The target is an HD domain-containing protein from Eubacteriales.

Target sequence: MERIQKIIGHAKWKQSMECIRRAEITRQFCCHGTEHLMDVARLSYIEVLEHGLPIPKELLYAAALLHDIGRGAEYETGIPHEQAGPEIAEKILKDCEFSPGECEEILNAIRGHRRRETGLRQDLAGVLYRADKASRMCWDCGARRDCNWPEERKNKIITV

Starting binder: SLEEYAREIARRKDRADHAGEDADEEEYREIREEYAALVRYLKENPEGVPPAVRRLFQAVFPPQ

Backbone model:
């Protein structure tokens, strides 16, 4: 996946991830570092393989690696992450030679991954949403006492 | 104090971000406005920022 290597080598991606890392040293809840992004990518691909979904691996990994990118800008400047994220992701995707159609699909997935109804979809957006929620190891979480996720949303058992 | 205020804003913002789609819309909007205003203040007034606030808002300041 050569274009995935271009994403993680992109200056804007590195800057955003460093901002996230520094800001989240003191964070009580689930963090948004590289380990989270890779968990989402791998969980996305596991679902695609288990269910035979016609979604290219490279699009899954690109969406996963970029879906929280706006949080760095919010930590640095206060601009809401869902506003900043798609613009940063689009710049990176174009620089990494993703086609206009690929960019649109990835950006739609990023915009939609915060909406509950997206979890019902069988496309890139649906897979990203479900993988993002499944990535949190609530059964081993030190913040459980103060966590504000509804109990039914928490990942209490290992399923993948 | 600025430290007490910054801790409370950071705590409320982290909780709201974590709740995400389950957050109360009006409360989330309010904390986002307060958070953005605090970030702007810290960027514009870096000289008086206590060390504890610098640690909480590290991304606002250049790395060291």
């Amino acid at each position: 996946m050569e274009r995935i290597q271009k994403i993680i080598g992109h200056a804007k991606w590195k800057q955003s991830m460093e901002c996230i890392r520094r800001a989240e040293i003191t964070r009580q809840f689930c963090c948004h570092g590289t380990e989270h992004l890779m968990d989402v990518a791998r969980l996305s691909y596991i679902e695609v393989l288990e269910h035979g979904l016609p979604i290219p691996k490279e699009l899954l990994y690109a969406a996963a690696l970029l879906h929280d990118i706006g949080r760095g800008a919010e930590y640095e400047t206060g601009i809401p992450h869902e506003q900043a994220g798609p613009e940063i992701a689009e710049k990176i995707l174009k620089d990494c030679e993703f086609s206009p159609g690929e960019c649109e699909e990835i950006l739609n997935a990023i915009r939609g991954h915060r909406r509950r109804e997206t979890g019902l979809r069988q496309d890139l957006a649906g897979v990203l949403y479900r993988a993002d929620k499944a990535s949190r190891m609530c059964w081993d979480c030190g913040a459980r006492r103060d966590c504000n996720w509804p109990e039914e949303r928490k990942n209490k058992i290992i399923t993948v | 104090s600025l430290e007490e205020y910054a801790r409370e804003i950071a705590r409320r913002k982290d909780r709201a971000d974590h709740a995400g789609e389950d957050a109360d819309e009006e409360e989330y909007r309010e904390i986002r406005e307060e958070y953005a205003a605090l970030v702007r203040y810290l960027k514009e007034n870096p000289e008086g920022v206590p060390p504890a606030v610098r640690r909480l808002f590290q991304a606002v300041f250049p790395p060291q």

Every structure and binding outcome here comes from a computational prediction, and none has been measured.

What happens with R32->Y and P63->W together? The binder's R32 forms salt bridges with target E74 and E82 and hydrogen-bonds to H81, while P63 rests on target R22. Predicted affinity is about the same, and the starting design remains the current lead. Y32 packs on target E74 and P80, and W63 stays on R22. Binder D17 gains salt bridges to target R27 and R71, which may offset those lost.

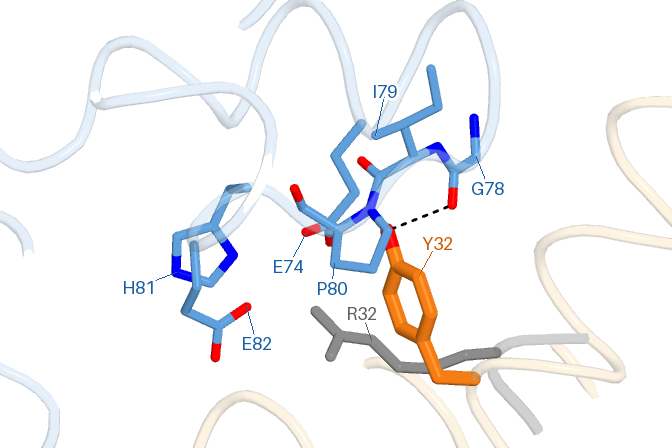
R32->Y near target E74, P80, H81 and E82, with the old side chain in gray, the new one in orange and target residues in blue. Only one of the repeated predictions is pictured each time, with dashes for its possible hydrogen bonds; some don't hold up in repeat predictions, and the text doesn't count them.

How about A19->E with A59->Y? Binder A19 grazes target N148, and A59, in the C-terminal loop, packs on target C19 and Y75. The variant comes out behind in the prediction. E19 hydrogen-bonds to N148 and Y59 lies against C19 and A23, but binder Q58 and F61 lose their backbone hydrogen bonds to target R22. The tyrosine may displace the loop, though either substitution could be responsible.

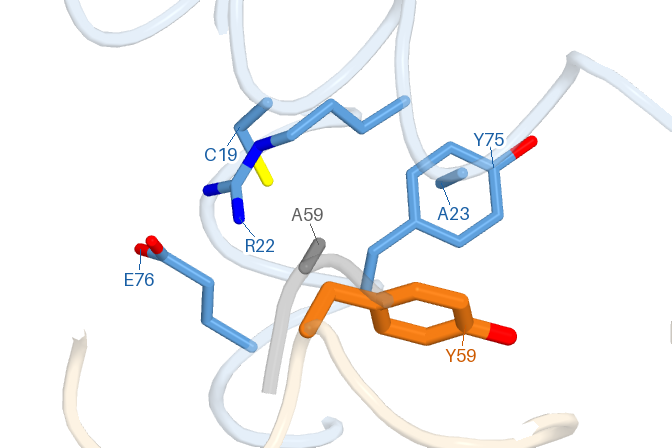
A59->Y beside target C19, R22, A23, Y75 and E76.

What does A36->N do alone? This alanine in the binder's second helix sits against target G78. The modelled interface deteriorates, even though N36 keeps that contact and adds a hydrogen bond to the G78 backbone. Glycine lets a helix approach closely, so a larger, polar neighbor may cost more in crowding and shed water than the bond repays.

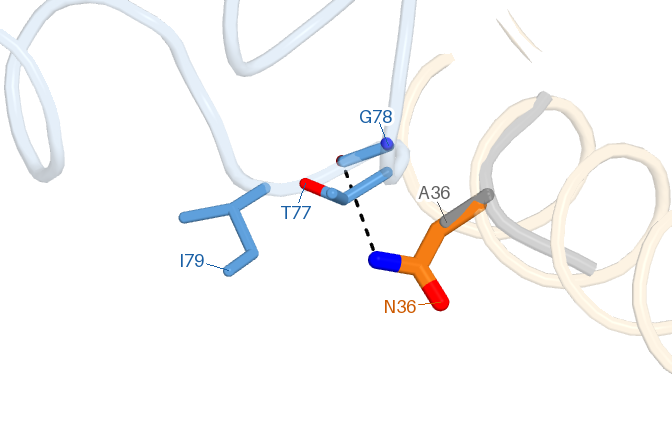
A36->N next to target T77, G78 and I79.

And A19->T, at the first-helix position that only brushes target N148? The result is a large predicted loss. T19 hardly reaches N148 either, while hydrogen bonds disappear from binder R15, R32 and Q58. The local contacts do not explain the size of the drop, although threonine is less suited to a helix than alanine.

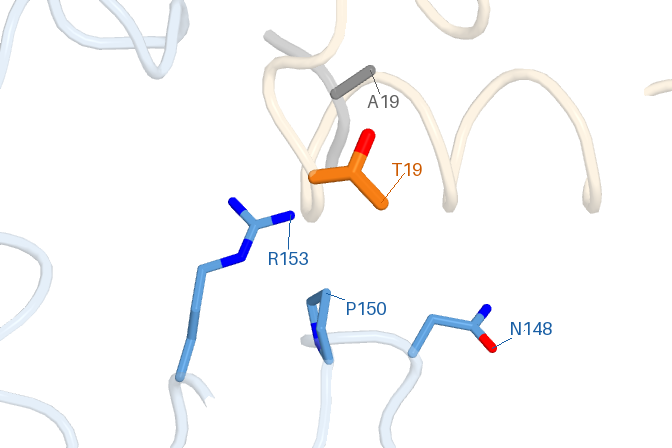
A19->T near target N148, P150 and R153, with the old binder laid onto the new pose.

How does D22->Y fare alongside A36->H? The binder's D22 forms salt bridges with target R116 and R153, and A36 touches G78. Predicted affinity is lower. Y22 packs on target W149, P150 and R153 but cannot pair charges, and binder E21 also loses its bridge to R153. H36 still meets G78. Lost charge pairing and extra bulk at 36 are both plausible causes.

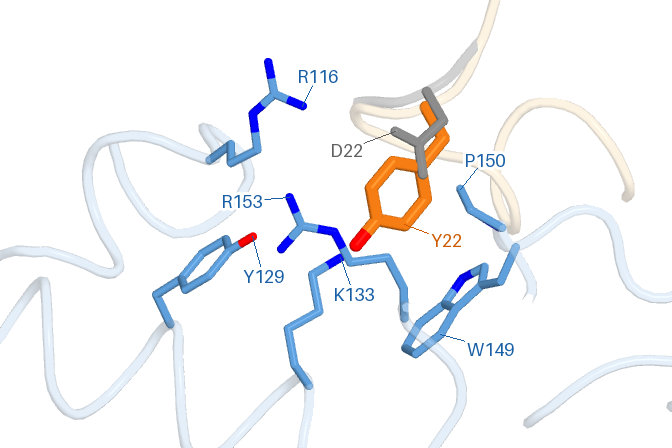
D22->Y among target R116, Y129, K133, W149, P150 and R153.

What follows from E21->N and F61->Y? Binder E21 forms salt bridges with target K133 and R153, hydrogen-bonds to Y129 and packs on R114 and R116. F61 binds target R22 through its backbone. The pair is predicted to be damaging. Y61 keeps the backbone bond, whereas N21 trades its whole network for a hydrogen bond to the R114 backbone. A short, neutral side chain probably suits this basic patch poorly.

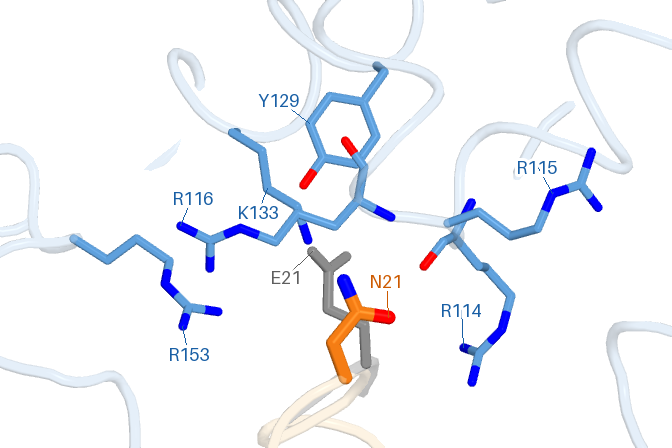
E21->N with target R114, R115, R116, Y129, K133 and R153.

What about R55->E with P63->I? R55, in the binder's third helix, skims target T26, and P63 lies on R22. The variant is predicted to be tolerated, without displacing the current lead. E55 stays at the margin and I63 takes over the R22 contact, suggesting that neither position is very demanding.

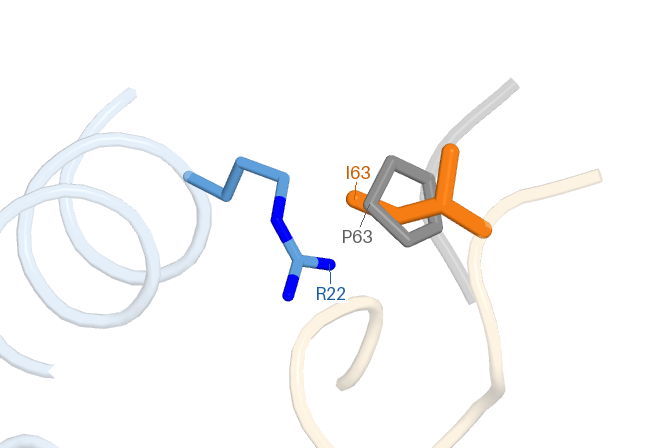
P63->I beside target R22.

Do D14->E and R29->K make a difference? Binder D14 forms a salt bridge with target R27 and packs on F29, while binder R29 has no stable partner on the target. The modelled interface improves, and this variant becomes the current lead. E14 gives up the salt bridge, but lies along target R27, Q28 and F29 and hydrogen-bonds to the backbone of the latter two. K29 remains unengaged. Glutamate's extra reach is the likelier explanation, though the pair is never separated.

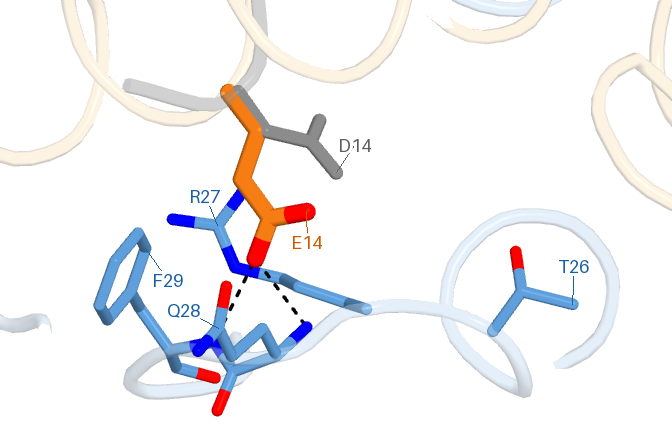
D14->E along target T26, R27, Q28 and F29.

What is the effect of H18->F? The binder's histidine nestles against target F29, C30 and C147, with a backbone hydrogen bond to R136. Predicted affinity is much lower. F18 keeps F29, C30 and the backbone bond but touches R27 in place of C147, and binder R15 loses its backbone bond to target N148. The site may need histidine's smaller, polar ring.

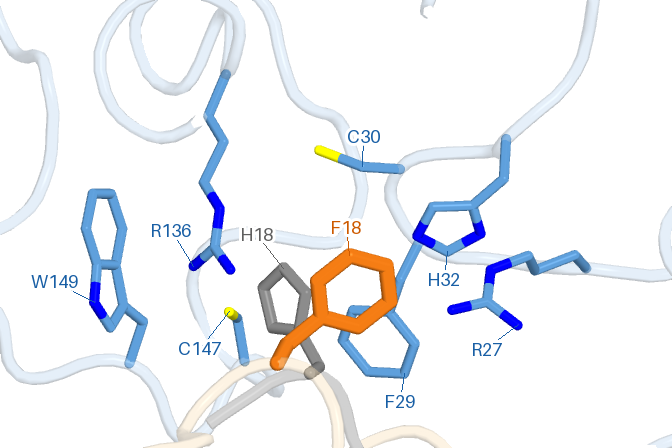
H18->F among target R27, F29, C30, H32, R136, C147 and W149.

Where do Y35->L and Q58->H take the design? In the current lead, Y35 packs on target G78, and Q58 hydrogen-bonds with target R22. The variant comes out far behind in the prediction. The model cannot place this binder with confidence, so there are no reliable new contacts to interpret and no way to divide the blame.

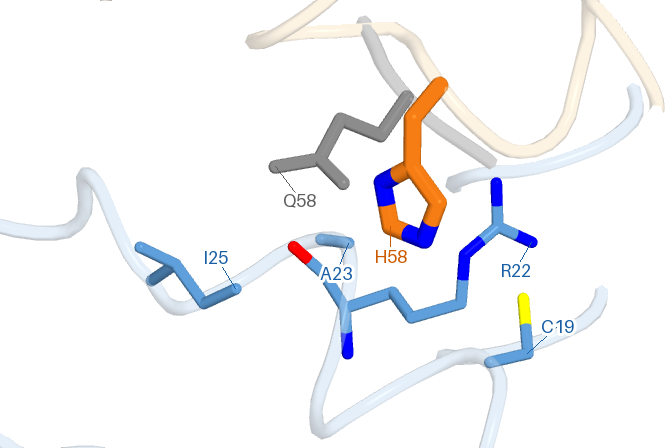
Q58->H near target C19, R22, A23 and I25, with the variant laid onto the earlier design's pose.

What if the charge is reversed with E14->R? Binder E14 runs along the target's R27 to F29 loop and hydrogen-bonds to its backbone. This is a predicted loss. R14 makes only glancing contact with R27, and binder R15 comes off F29. Arginine's side chain cannot accept hydrogen bonds as glutamate's does, and R27 probably repels it.

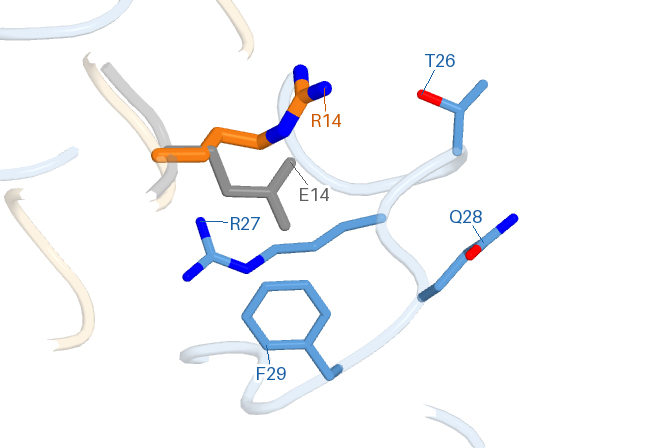
E14->R beside target T26, R27, Q28 and F29.

How do R15->E and V60->P perform? Binder R15 packs on target F29 and N148 and hydrogen-bonds to the D146 backbone, while V60 lightly touches Y75 and E76. The modelled interface deteriorates. E15 retains F29 and a backbone bond to N148, but loses the D146 bond and the packing on N148. P60 remains peripheral. An acid near D146 may be unwelcome, though proline could also constrain the binder's loop.

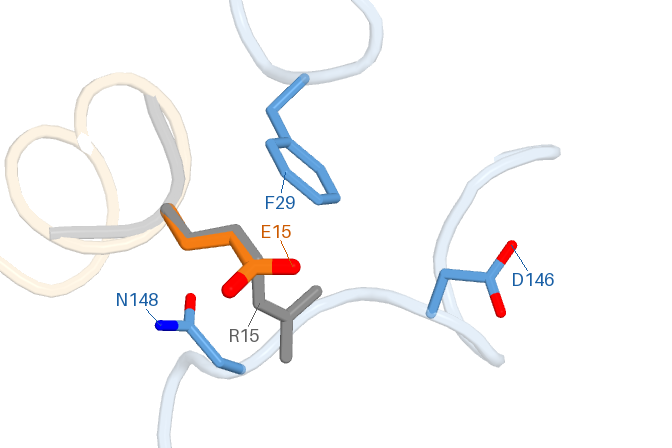
R15->E near target F29, D146 and N148.

What comes of A59->G, which removes the binder methyl group resting on target Y75? The substitution is predicted to be advantageous and joins the current lead. G59 makes only faint contacts with target C19, R22, A23, Y75 and E76, so added packing is not the explanation. A smaller, more flexible residue may let the loop settle, which would also fit the earlier setback involving tyrosine here.

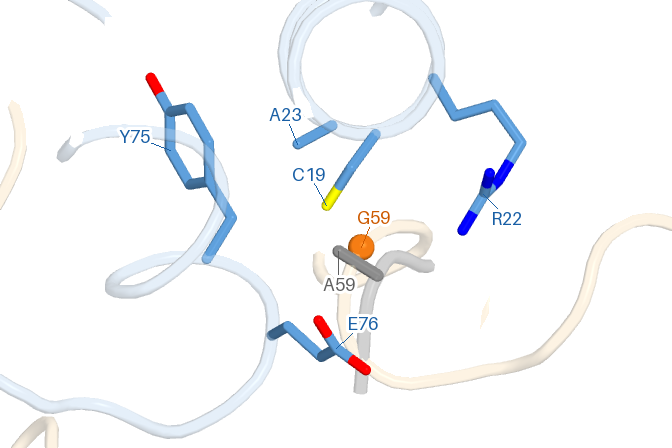
A59->G with target C19, R22, A23, Y75 and E76.

Does E34->Q matter? This second-helix residue of the binder has no lasting contact with the target. Predicted affinity is essentially unchanged, and the current lead stands. Q34 makes no lasting contact either, so the charge here seems to count for little.

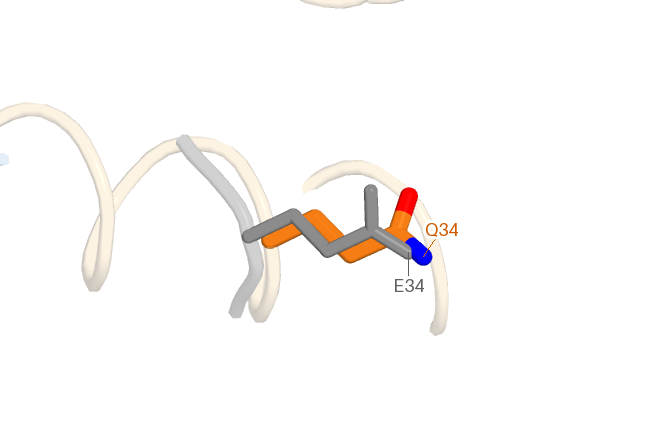
E34->Q, with no target residue close enough to draw.

What happens when V60->Y is paired with P63->W? Binder V60 is just within reach of target Y75 and E76, and P63 packs on R22. The modelled interface deteriorates sharply. Y60 packs on target A23 and Y75, but W63 finds no steady partner, and binder Q58 and F61 lose contacts with R22. Since W63 was tolerated in an earlier pairing, suspicion falls on bulk at 60, or on the two rings together.

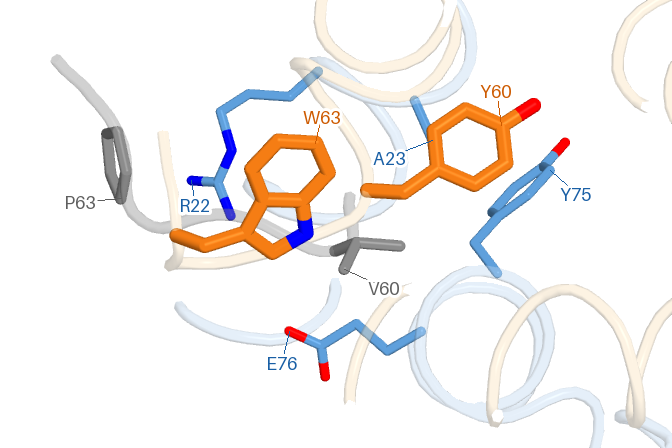
V60->Y and P63->W near target R22, A23, Y75 and E76.

And K13->F combined with R32->Q? Both original binder residues form salt bridges with target E74, and R32 also pairs with E82 and packs on P80. The variant comes out ahead in the prediction and becomes the current lead. F13 packs on E74, while Q32 keeps P80 and hydrogen-bonds to E82. Binder D17 gains salt bridges to target R27 and R71 and a backbone bond to R114. Removing the positive charges may free D17 for the target's arginines, but neither substitution can be credited alone.

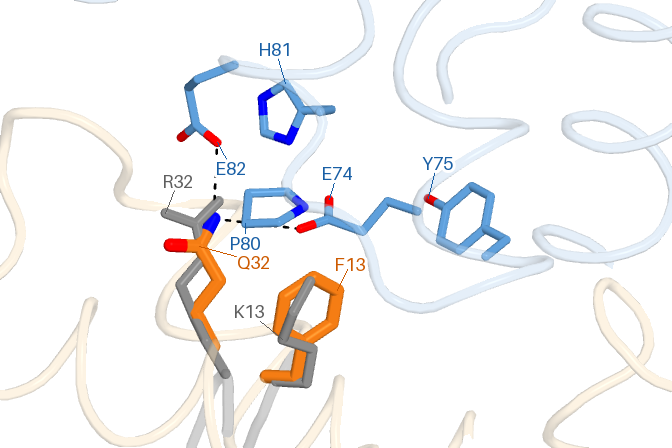
K13->F and R32->Q around target E74, Y75, P80, H81 and E82.

What do E14->Q and R15->E do together? Binder E14 holds the backbone of target Q28 and F29, while R15 hydrogen-bonds to the D146 backbone and packs on N148. Predicted affinity is lower. Q14 preserves the glutamate's contacts, but E15 is left with only its backbone bond to N148. That points toward position 15, as in the earlier variant carrying E15, though losing the charge at 14 may contribute.

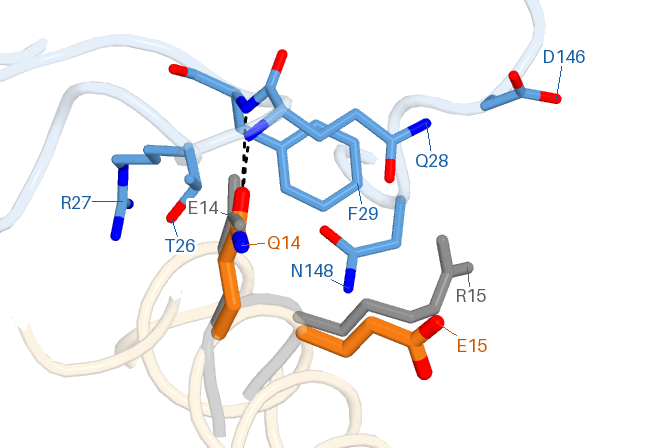
E14->Q and R15->E beside target T26, R27, Q28, F29, D146 and N148.

The best design overall carries K13->F, D14->E, R29->K, R32->Q and A59->G. It comes out far ahead of the start in the prediction, with a confidently modelled interface.

Final binder: SLEEYAREIARRFERADHAGEDADEEEYKEIQEEYAALVRYLKENPEGVPPAVRRLFQGVFPPQ

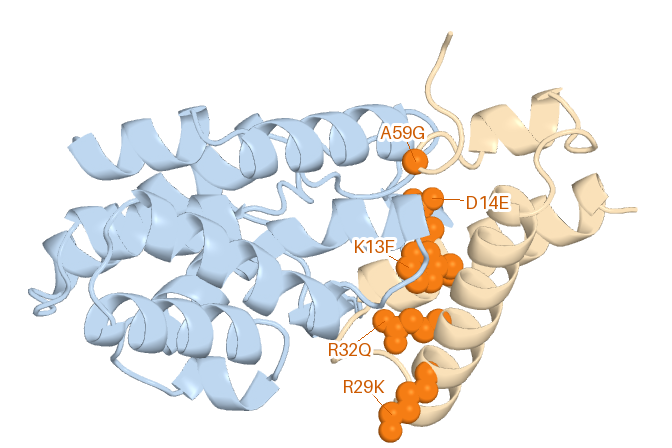
The final complex, with the target in pale blue, the binder in pale orange and side chains that differ from the start as orange spheres.

So what does this target want? The predictions favor an interface built around the binder's first helix and the loop after it. Position 14 suits glutamate, which reaches the backbone of target Q28 and F29. Position 15 suits arginine, next to target D146 and N148, and position 18 suits histidine, against F29, C30 and C147. Acids at 17, 21 and 22 meet the target's basic residues: D17 pairs with R27, R71 and R114, E21 with K133, and D22 with R116 and R153.

Around target E74 and E82, salt bridges appear dispensable, and the predictions favor phenylalanine at binder position 13 together with glutamine at 32. Small residues do best at 19, at 36 against target G78, and at 59 beside target R22. Y35 and Q58 are worth keeping, since replacing both leaves the modelled pose uncertain, while 34, 55 and 63 look more permissive.

The predictions argue against arginine at 14, phenylalanine at 18, threonine at 19 and asparagine at 36. On the less direct evidence of paired substitutions, they also disfavor an acid at 15, removing the acids at 21 or 22, and large rings at 59 or 60.